# Reading a minibinder interface on a DUF6916 protein

The target was a DUF6916 domain-containing protein from Mesorhizobium, possibly a single domain of it. Its site comprised a largely hydrophobic face of β-strands and the adjoining loops.

Target sequence: MASVSDFEQGQTFTIEAGGRQIPLELSAVKPIAASPRPGGGFSLLFKGPRDIALPQATYLFTGESGSHEIFIVPVAADATGRLYEAVFN

Starting minibinder, 90 residues: SSIKEIIEELIEIMKELKEELKNGNLDNVTYEDGNVFISAERITYDDDDEERFRALTYLYDDDGDQLAFLIAYLTGDDITVYTDRNFILQ

This is the structural model for those sequences.
């Protein structure tokens, strides 16, 4: 359903978790180096607030152009925020 | 075999692919045998210096239909494996 063309680095999305609206920024769109899927796959990196730790789950990402249900996994954190990855195959 | 045994065998293959990536200084390596395809990559986030690897595992039935998809992250000796939502083979 979702296509890599639906996503562009720098886009901001909002998800709702625990009754709160949480902003996430799309910080990277990366191709997957080798995929058995025709046309390949891609991954998205999202950066969210440092003080909110989102567990692995599917969330409704609402952006300027619409909404997507996206499964994300926490992968890293630094002083500026927390990183989550979504893999599309 | 049980689902647990299958995953444990896949994890051992993932460890071998990680070592190939490290020893060969490669960006990616693939593995394919029967109903299993694994794509392992060296990954970085925000230019950090942590050595990180990600292995994507695709499992197929005998008809070629995808049964399962696993995402594994390998950092040092730690391995964390995720499935897409509530995927369970029996």
């Amino acid at each position: 359903m979702a296509s890599v063309s639906d996503f562009e680095q720098g886009q901001t999305f909002t998800i709702e978790a625990g009754g709160r609206q949480i902003p996430l920024e799309l910080s990277a769109v990366k191709p997957i180096a080798a995929s058995p899927r025709p046309g390949g796959g891609f991954s998205l990196l999202f950066k969210g607030p440092r003080d909110i730790a989102l567990p692995q789950a599917t969330y409704l990402f609402t952006g300027e152009s619409g909404s997507h249900e996206i499964f994300i996994v926490p992968v890293a954190a630094d002083a500026t925020g927390r990183l989550y990855e979504a893999v599309f195959n | 075999s049980s689902i647990k045994e299958i995953i444990e065998e896949l994890i051992e293959i993932m460890k071998e692919l990680k070592e190939e990536l490290k020893n060969g200084n490669l960006d990616n390596v693939t593995y394919e045998d029967g109903n299993v395809f694994i794509s392992a990559e060296r990954i970085t986030y925000d230019d950090d210096d942590e050595e990180r690897f990600r292995a994507l595992t695709y499992l197929y039935d005998d008809d070629g239909d995808q049964l399962a998809f696993l995402i594994a992250y390998l950092t040092g000796d730690d391995i964390t494996v995720y499935t897409d939502r509530n995927f369970i083979l029996q």

Initially, the binder's strands covered target residues I32, V73, V75 and V87, met the polar E85 and N89, and reached the target loop around P36. All structures and binding effects described here were computed predictions, not experimental observations.

## The binder's sheet and a neighbouring loop

According to the structural model, trial 1, Y58F in the binder's third strand, decreased predicted binding. The tyrosine had rested against target P36 and N89 and hydrogen-bonded to N89. Phenylalanine preserved the packing but lacked the hydroxyl for that bond, which probably explained the loss. The starting design remained the current lead.

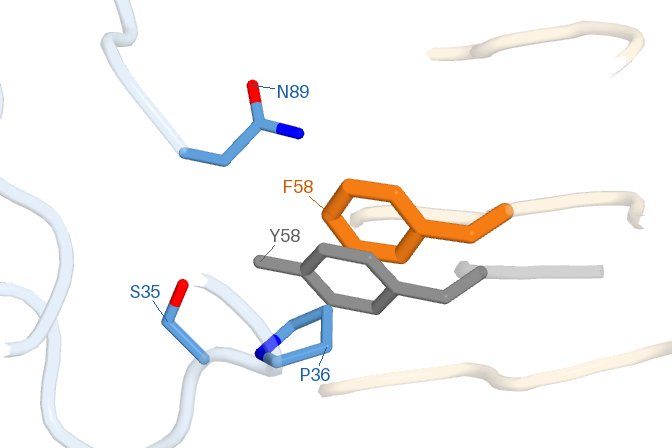
Y58F is shown near target S35, P36 and N89, with the old side chain gray, the new one orange and target residues blue. Throughout, dashed lines are the polar contacts of just the one model drawn; only those that persist from model to model count as bonds in the text.

As I read the prediction, trial 2, S39W in the second strand, was a loss for binding. Tryptophan still touched target A34 but gave up serine's hydrogen bond to its backbone, while binder N28 and E41 lost hold of target A33. A bulky ring seemed ill suited to this close approach between the chains.

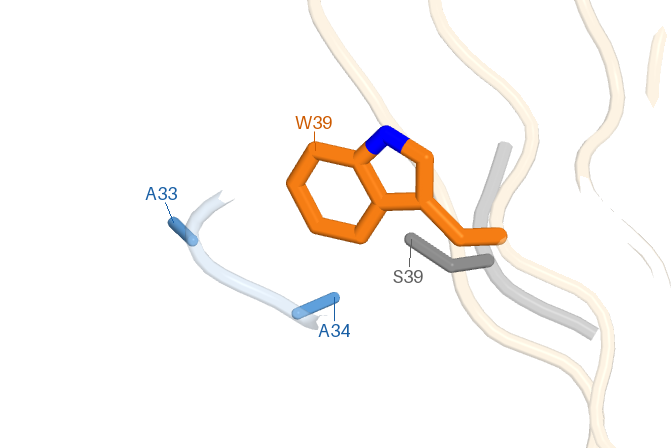
S39W is shown beside target A33 and A34.

In this model, trial 3, R52P in the third strand, appeared to leave the binder worse at binding. Arginine had only grazed target V75 and A76, and proline made no lasting contact, so the contacts explained little. Proline lacks a backbone NH and may have disturbed the strand.

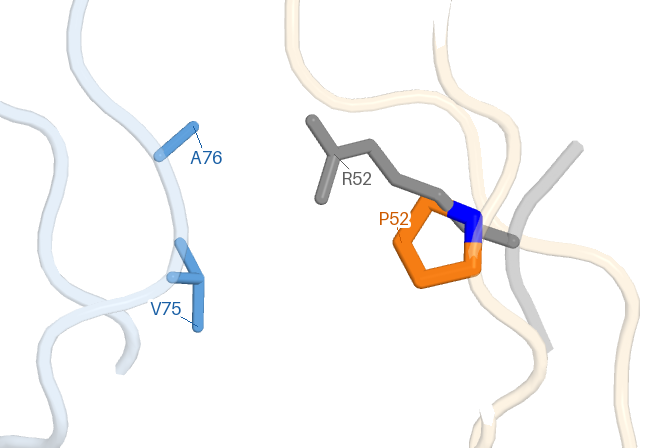
R52P is shown near target V75 and A76.

Predicted affinity after trial 4, Y73N in the fourth strand, decreased relative to the current lead. Tyrosine had covered target V73 and V75 while hydrogen-bonding to target E85. The shorter asparagine bonded to the V75 backbone instead, apparently a poor exchange for a ring that served both hydrophobic and polar neighbours.

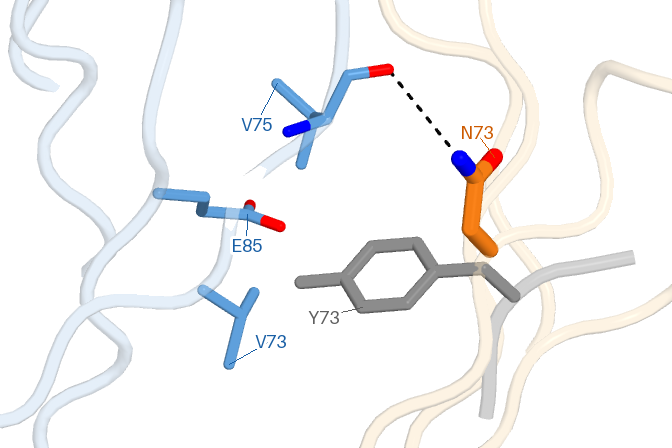
Y73N is shown with target V73, V75 and E85.

According to the structural model, trial 5, R54N with F69S in the third and fourth strands, greatly decreased predicted binding. Binder R54 had formed a salt bridge with target E85, and binder F69 had lain against target V87 and N89. With small polar replacements, the binder could not be placed reliably, and neither edit could be blamed alone.

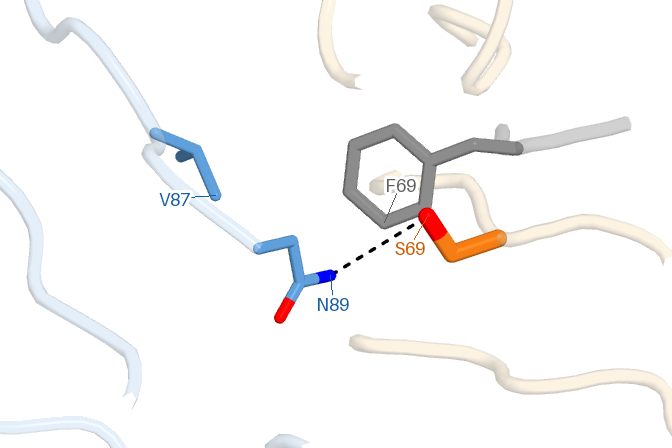
F69S is shown beside target V87 and N89.

On my reading, trial 6, R54K, was a predicted loss for binding. Lysine retained the salt bridge to target E85, so charge alone was evidently insufficient. Binder E41 lost its contact with target A33, and binder T44 its backbone hydrogen bond to target K30. Despite new contacts elsewhere, the binder may have settled less favorably.

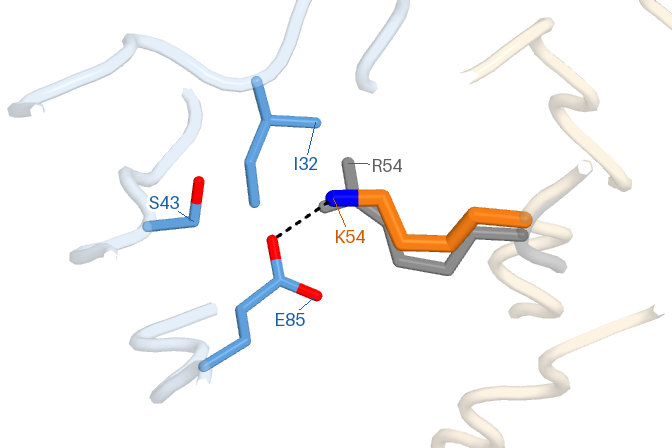
R54K is shown among target I32, S43 and E85.

In this model, trial 7, R54D with Y73Q, appeared to leave the binder far worse at binding. Both original side chains had engaged target E85, and no dependable bound arrangement emerged without them. Aspartate may have repelled that glutamate while glutamine uncovered the target valines, but the trial did not separate these effects.

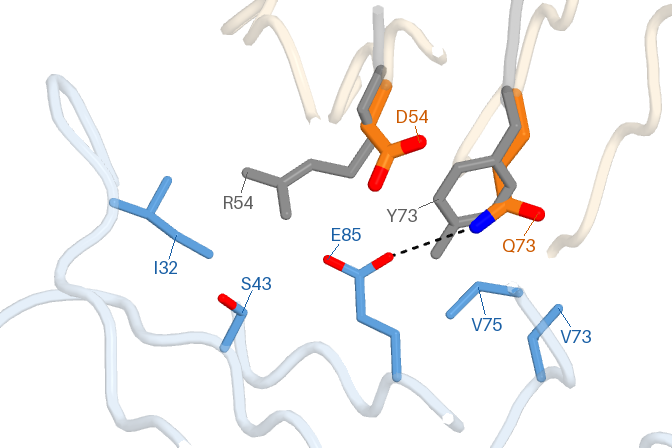
R54D and Y73Q are shown with target I32, S43, V73, V75 and E85.

Predicted affinity after trial 8, R54Y, stayed near that of the current lead, and the edit was not kept. Tyrosine traded the salt bridge for a hydrogen bond to target K30, while binder Y73 gained packing against target E85. The bridge therefore seemed replaceable when other interactions compensated.

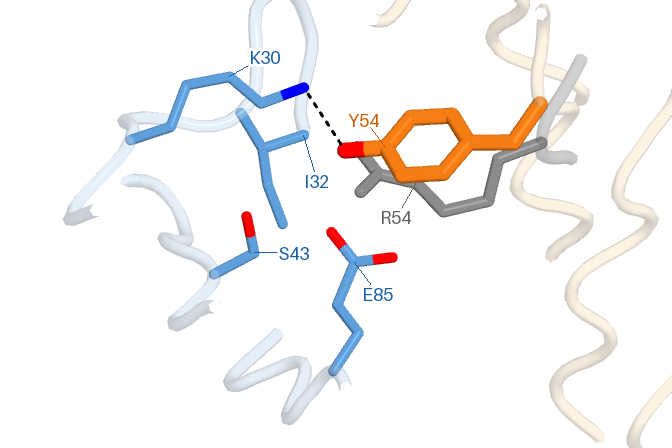
R54Y is shown among target K30, I32, S43 and E85.

According to the structural model, trial 9, Y45R in the loop after the second strand, sharply decreased predicted binding. Tyrosine had nestled against target L45 and V75 and hydrogen-bonded to target E85. Arginine merely brushed target A76 and L83, forming no salt bridge with E85. A flexible, charged side chain was probably a poor cover for this hydrophobic patch.

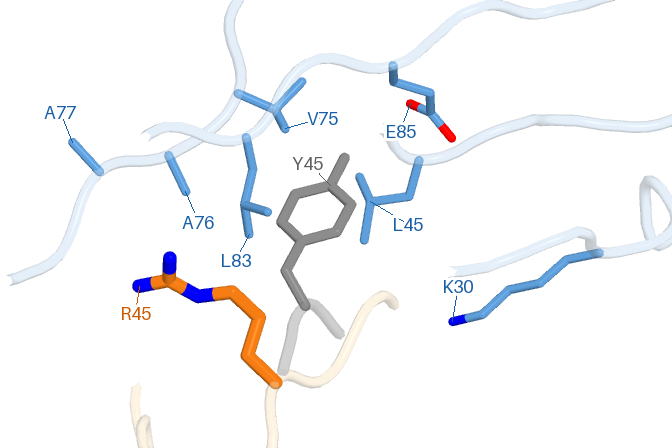
Y45R is shown near target L45, V75, A76, L83 and E85.

## Along the target loop from A33 to R37

As I saw it, trial 10, Q66L in a binder loop with F69V in the fourth strand, was a predicted gain for binding. Glutamine had lacked a stable partner, whereas leucine leaned on target R37, whose side chain offers a hydrocarbon stretch below its charge. Valine kept phenylalanine's contact with target N89 but no longer reached V87. Binder Y58 also gained contact with R37. Packing around that arginine may have helped, although neither edit was tested alone. Both entered the current lead.

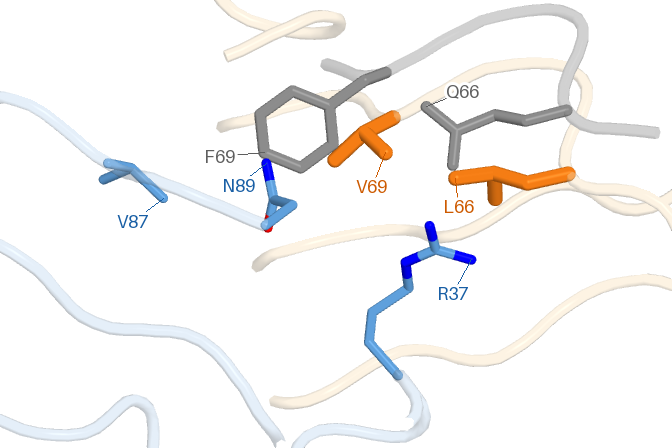
Q66L and F69V are shown with target R37, V87 and N89.

In this model, trial 11, E41Q in the second strand, appeared to leave the binder worse at binding. Glutamine kept the hydrogen bond to the backbone of target A33 but lost the packing there. Binder F37 also separated from target P36, and binder Y58 lost its bond to target N89, suggesting that a modest chemical change had loosened the surrounding fit.

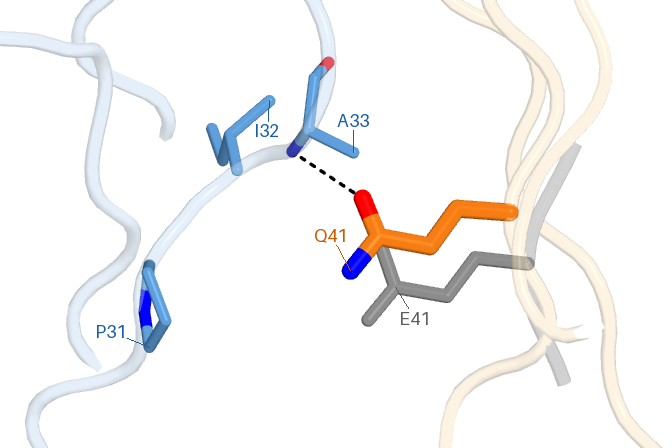
E41Q is shown beside target P31, I32 and A33.

## The binder's C-terminal region and the rim of its sheet

Predicted affinity after trial 12, F87Y in the second helix, was about level with the current lead, which stayed unchanged. Phenylalanine had touched target F71, V73 and V87, whereas tyrosine retained only F71. Reaching the valines from this position apparently mattered little.

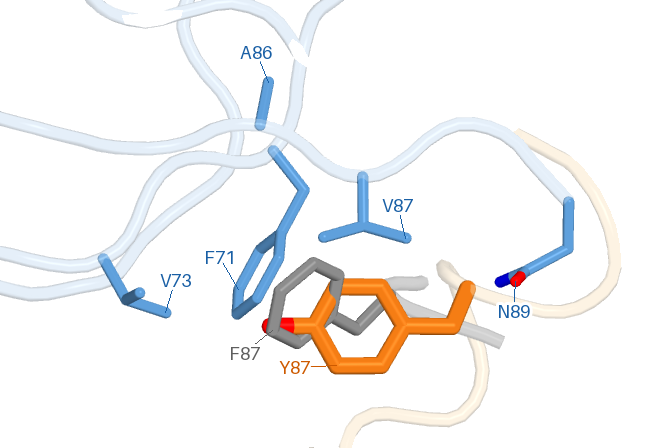
F87Y is shown near target F71, V73 and V87.

According to the structural model, trial 13, N28E with F37E in the first and second strands, left predicted binding essentially unaffected. Binder position 28 lost contact with target A33, and position 37 exchanged packing against target P36 for a glancing touch on A34. New contacts from binder Y58 to target A34 and S35 may have compensated. Neither edit was carried forward.

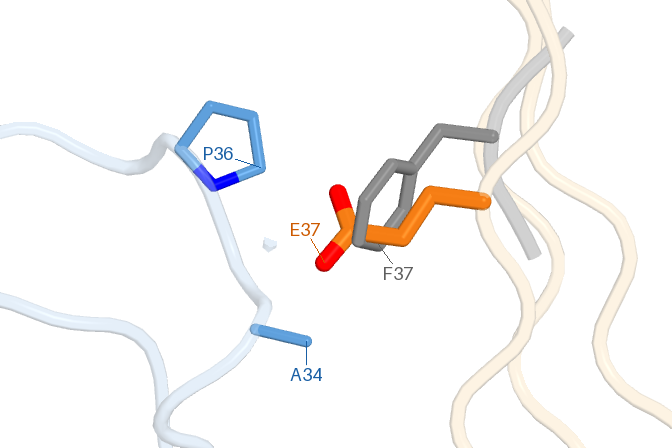
F37E is shown beside target A34 and P36.

To my eye, trial 14, F87L, was a predicted gain for binding. Like tyrosine, leucine held target F71 and released the valines, but its backbone also hydrogen-bonded to target N89. Binder Q90 gained a backbone-to-backbone bond with N89, and binder N86 moved from target F71 to T58. The smaller hydrophobic side chain plausibly let the main chain approach more closely. F87L joined the current lead.

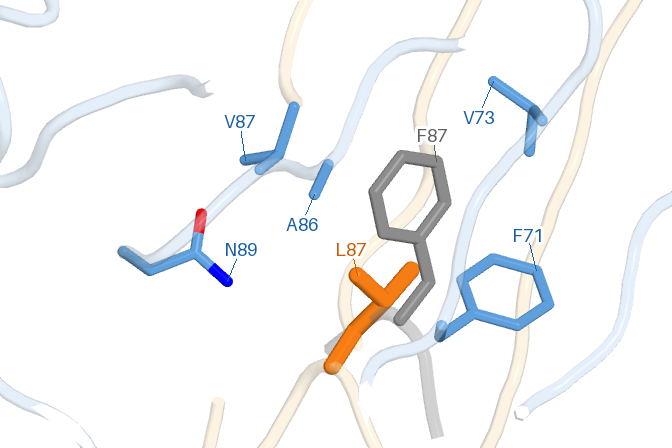
F87L is shown among target F71, V73, V87 and N89.

In this model, trial 15, Y60F in the third strand, appeared to leave the binder better at binding. Tyrosine had scarcely reached target P36, whereas phenylalanine settled against it. Aromatic rings pair well with proline, and removing the hydroxyl may have eased burial. Unlike binder Y58, this tyrosine had no hydrogen bond to the target to lose. The edit was kept.

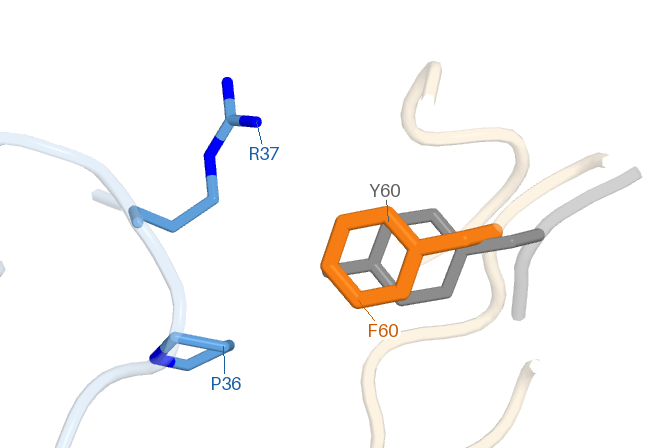
Y60F is shown beside target P36 and R37.

Predicted affinity after trial 16, Y58E in the third strand with Q90H at the C-terminus, fell far below that of the current lead. Binder Y58 had packed against target P36, R37 and N89 and bonded to N89, but glutamate only skimmed P36 and N89. Binder Q90 had touched target F71 and F88 and bonded to the backbones of F71, V87 and N89, while histidine held no persistent contact. Binder F60 and L66 also lost their packing on the target loop. Either edit could have driven the decline, and neither was kept.

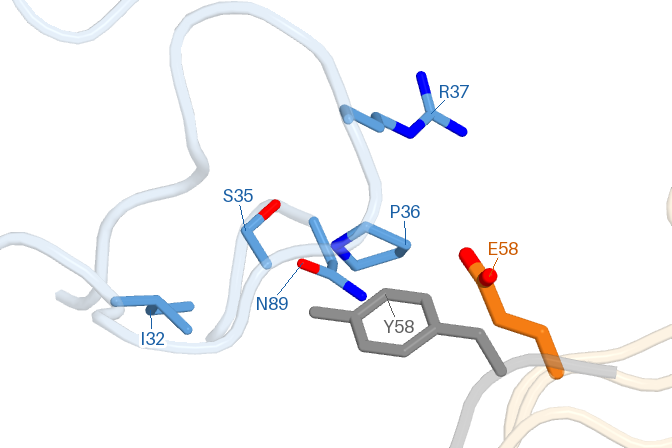
Y58E is shown near target P36, R37 and N89.

## The interface as a whole

The best design came from trial 15 and carried Y60F, Q66L, F69V and F87L. Its predicted binding was far better than that of the starting design.

Final sequence: SSIKEIIEELIEIMKELKEELKNGNLDNVTYEDGNVFISAERITYDDDDEERFRALTYLFDDDGDLLAVLIAYLTGDDITVYTDRNLILQ

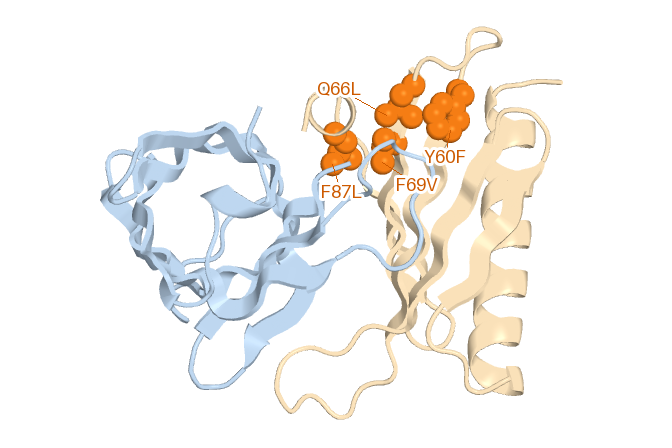
The final complex is shown with the target pale blue, the binder pale orange and side chains that differ from the start as orange spheres.

The predictions favored tyrosines at binder positions 45 and 73 over the hydrophobic patch around target V75, and at 58, where the hydroxyl reached target N89. Binder L56 and I71 covered target V87 but were never varied. Near target E85, binder position 54 accepted arginine or tyrosine, while lysine fared worse.

Along the target loop, the predictions favored binder F60 against P36, and binder L66 against R37 when paired with binder V69. They also preferred a small serine at binder position 39 and glutamate at 41, both bonding to the target backbone. Near target F71, leucine suited binder position 87 better than either aromatic residue, alongside the backbone hydrogen bonds made by binder Q90.

The changes to avoid, by these predictions, were bulk at binder position 39, proline at 52, and charged or small polar replacements for the tyrosines at 45, 58 and 73, with the caveat that Y58E was tried only in a pair. Overall, the modelled target favored well-fitted hydrophobic cover that left hydrogen bonds to its backbone and to N89 within reach.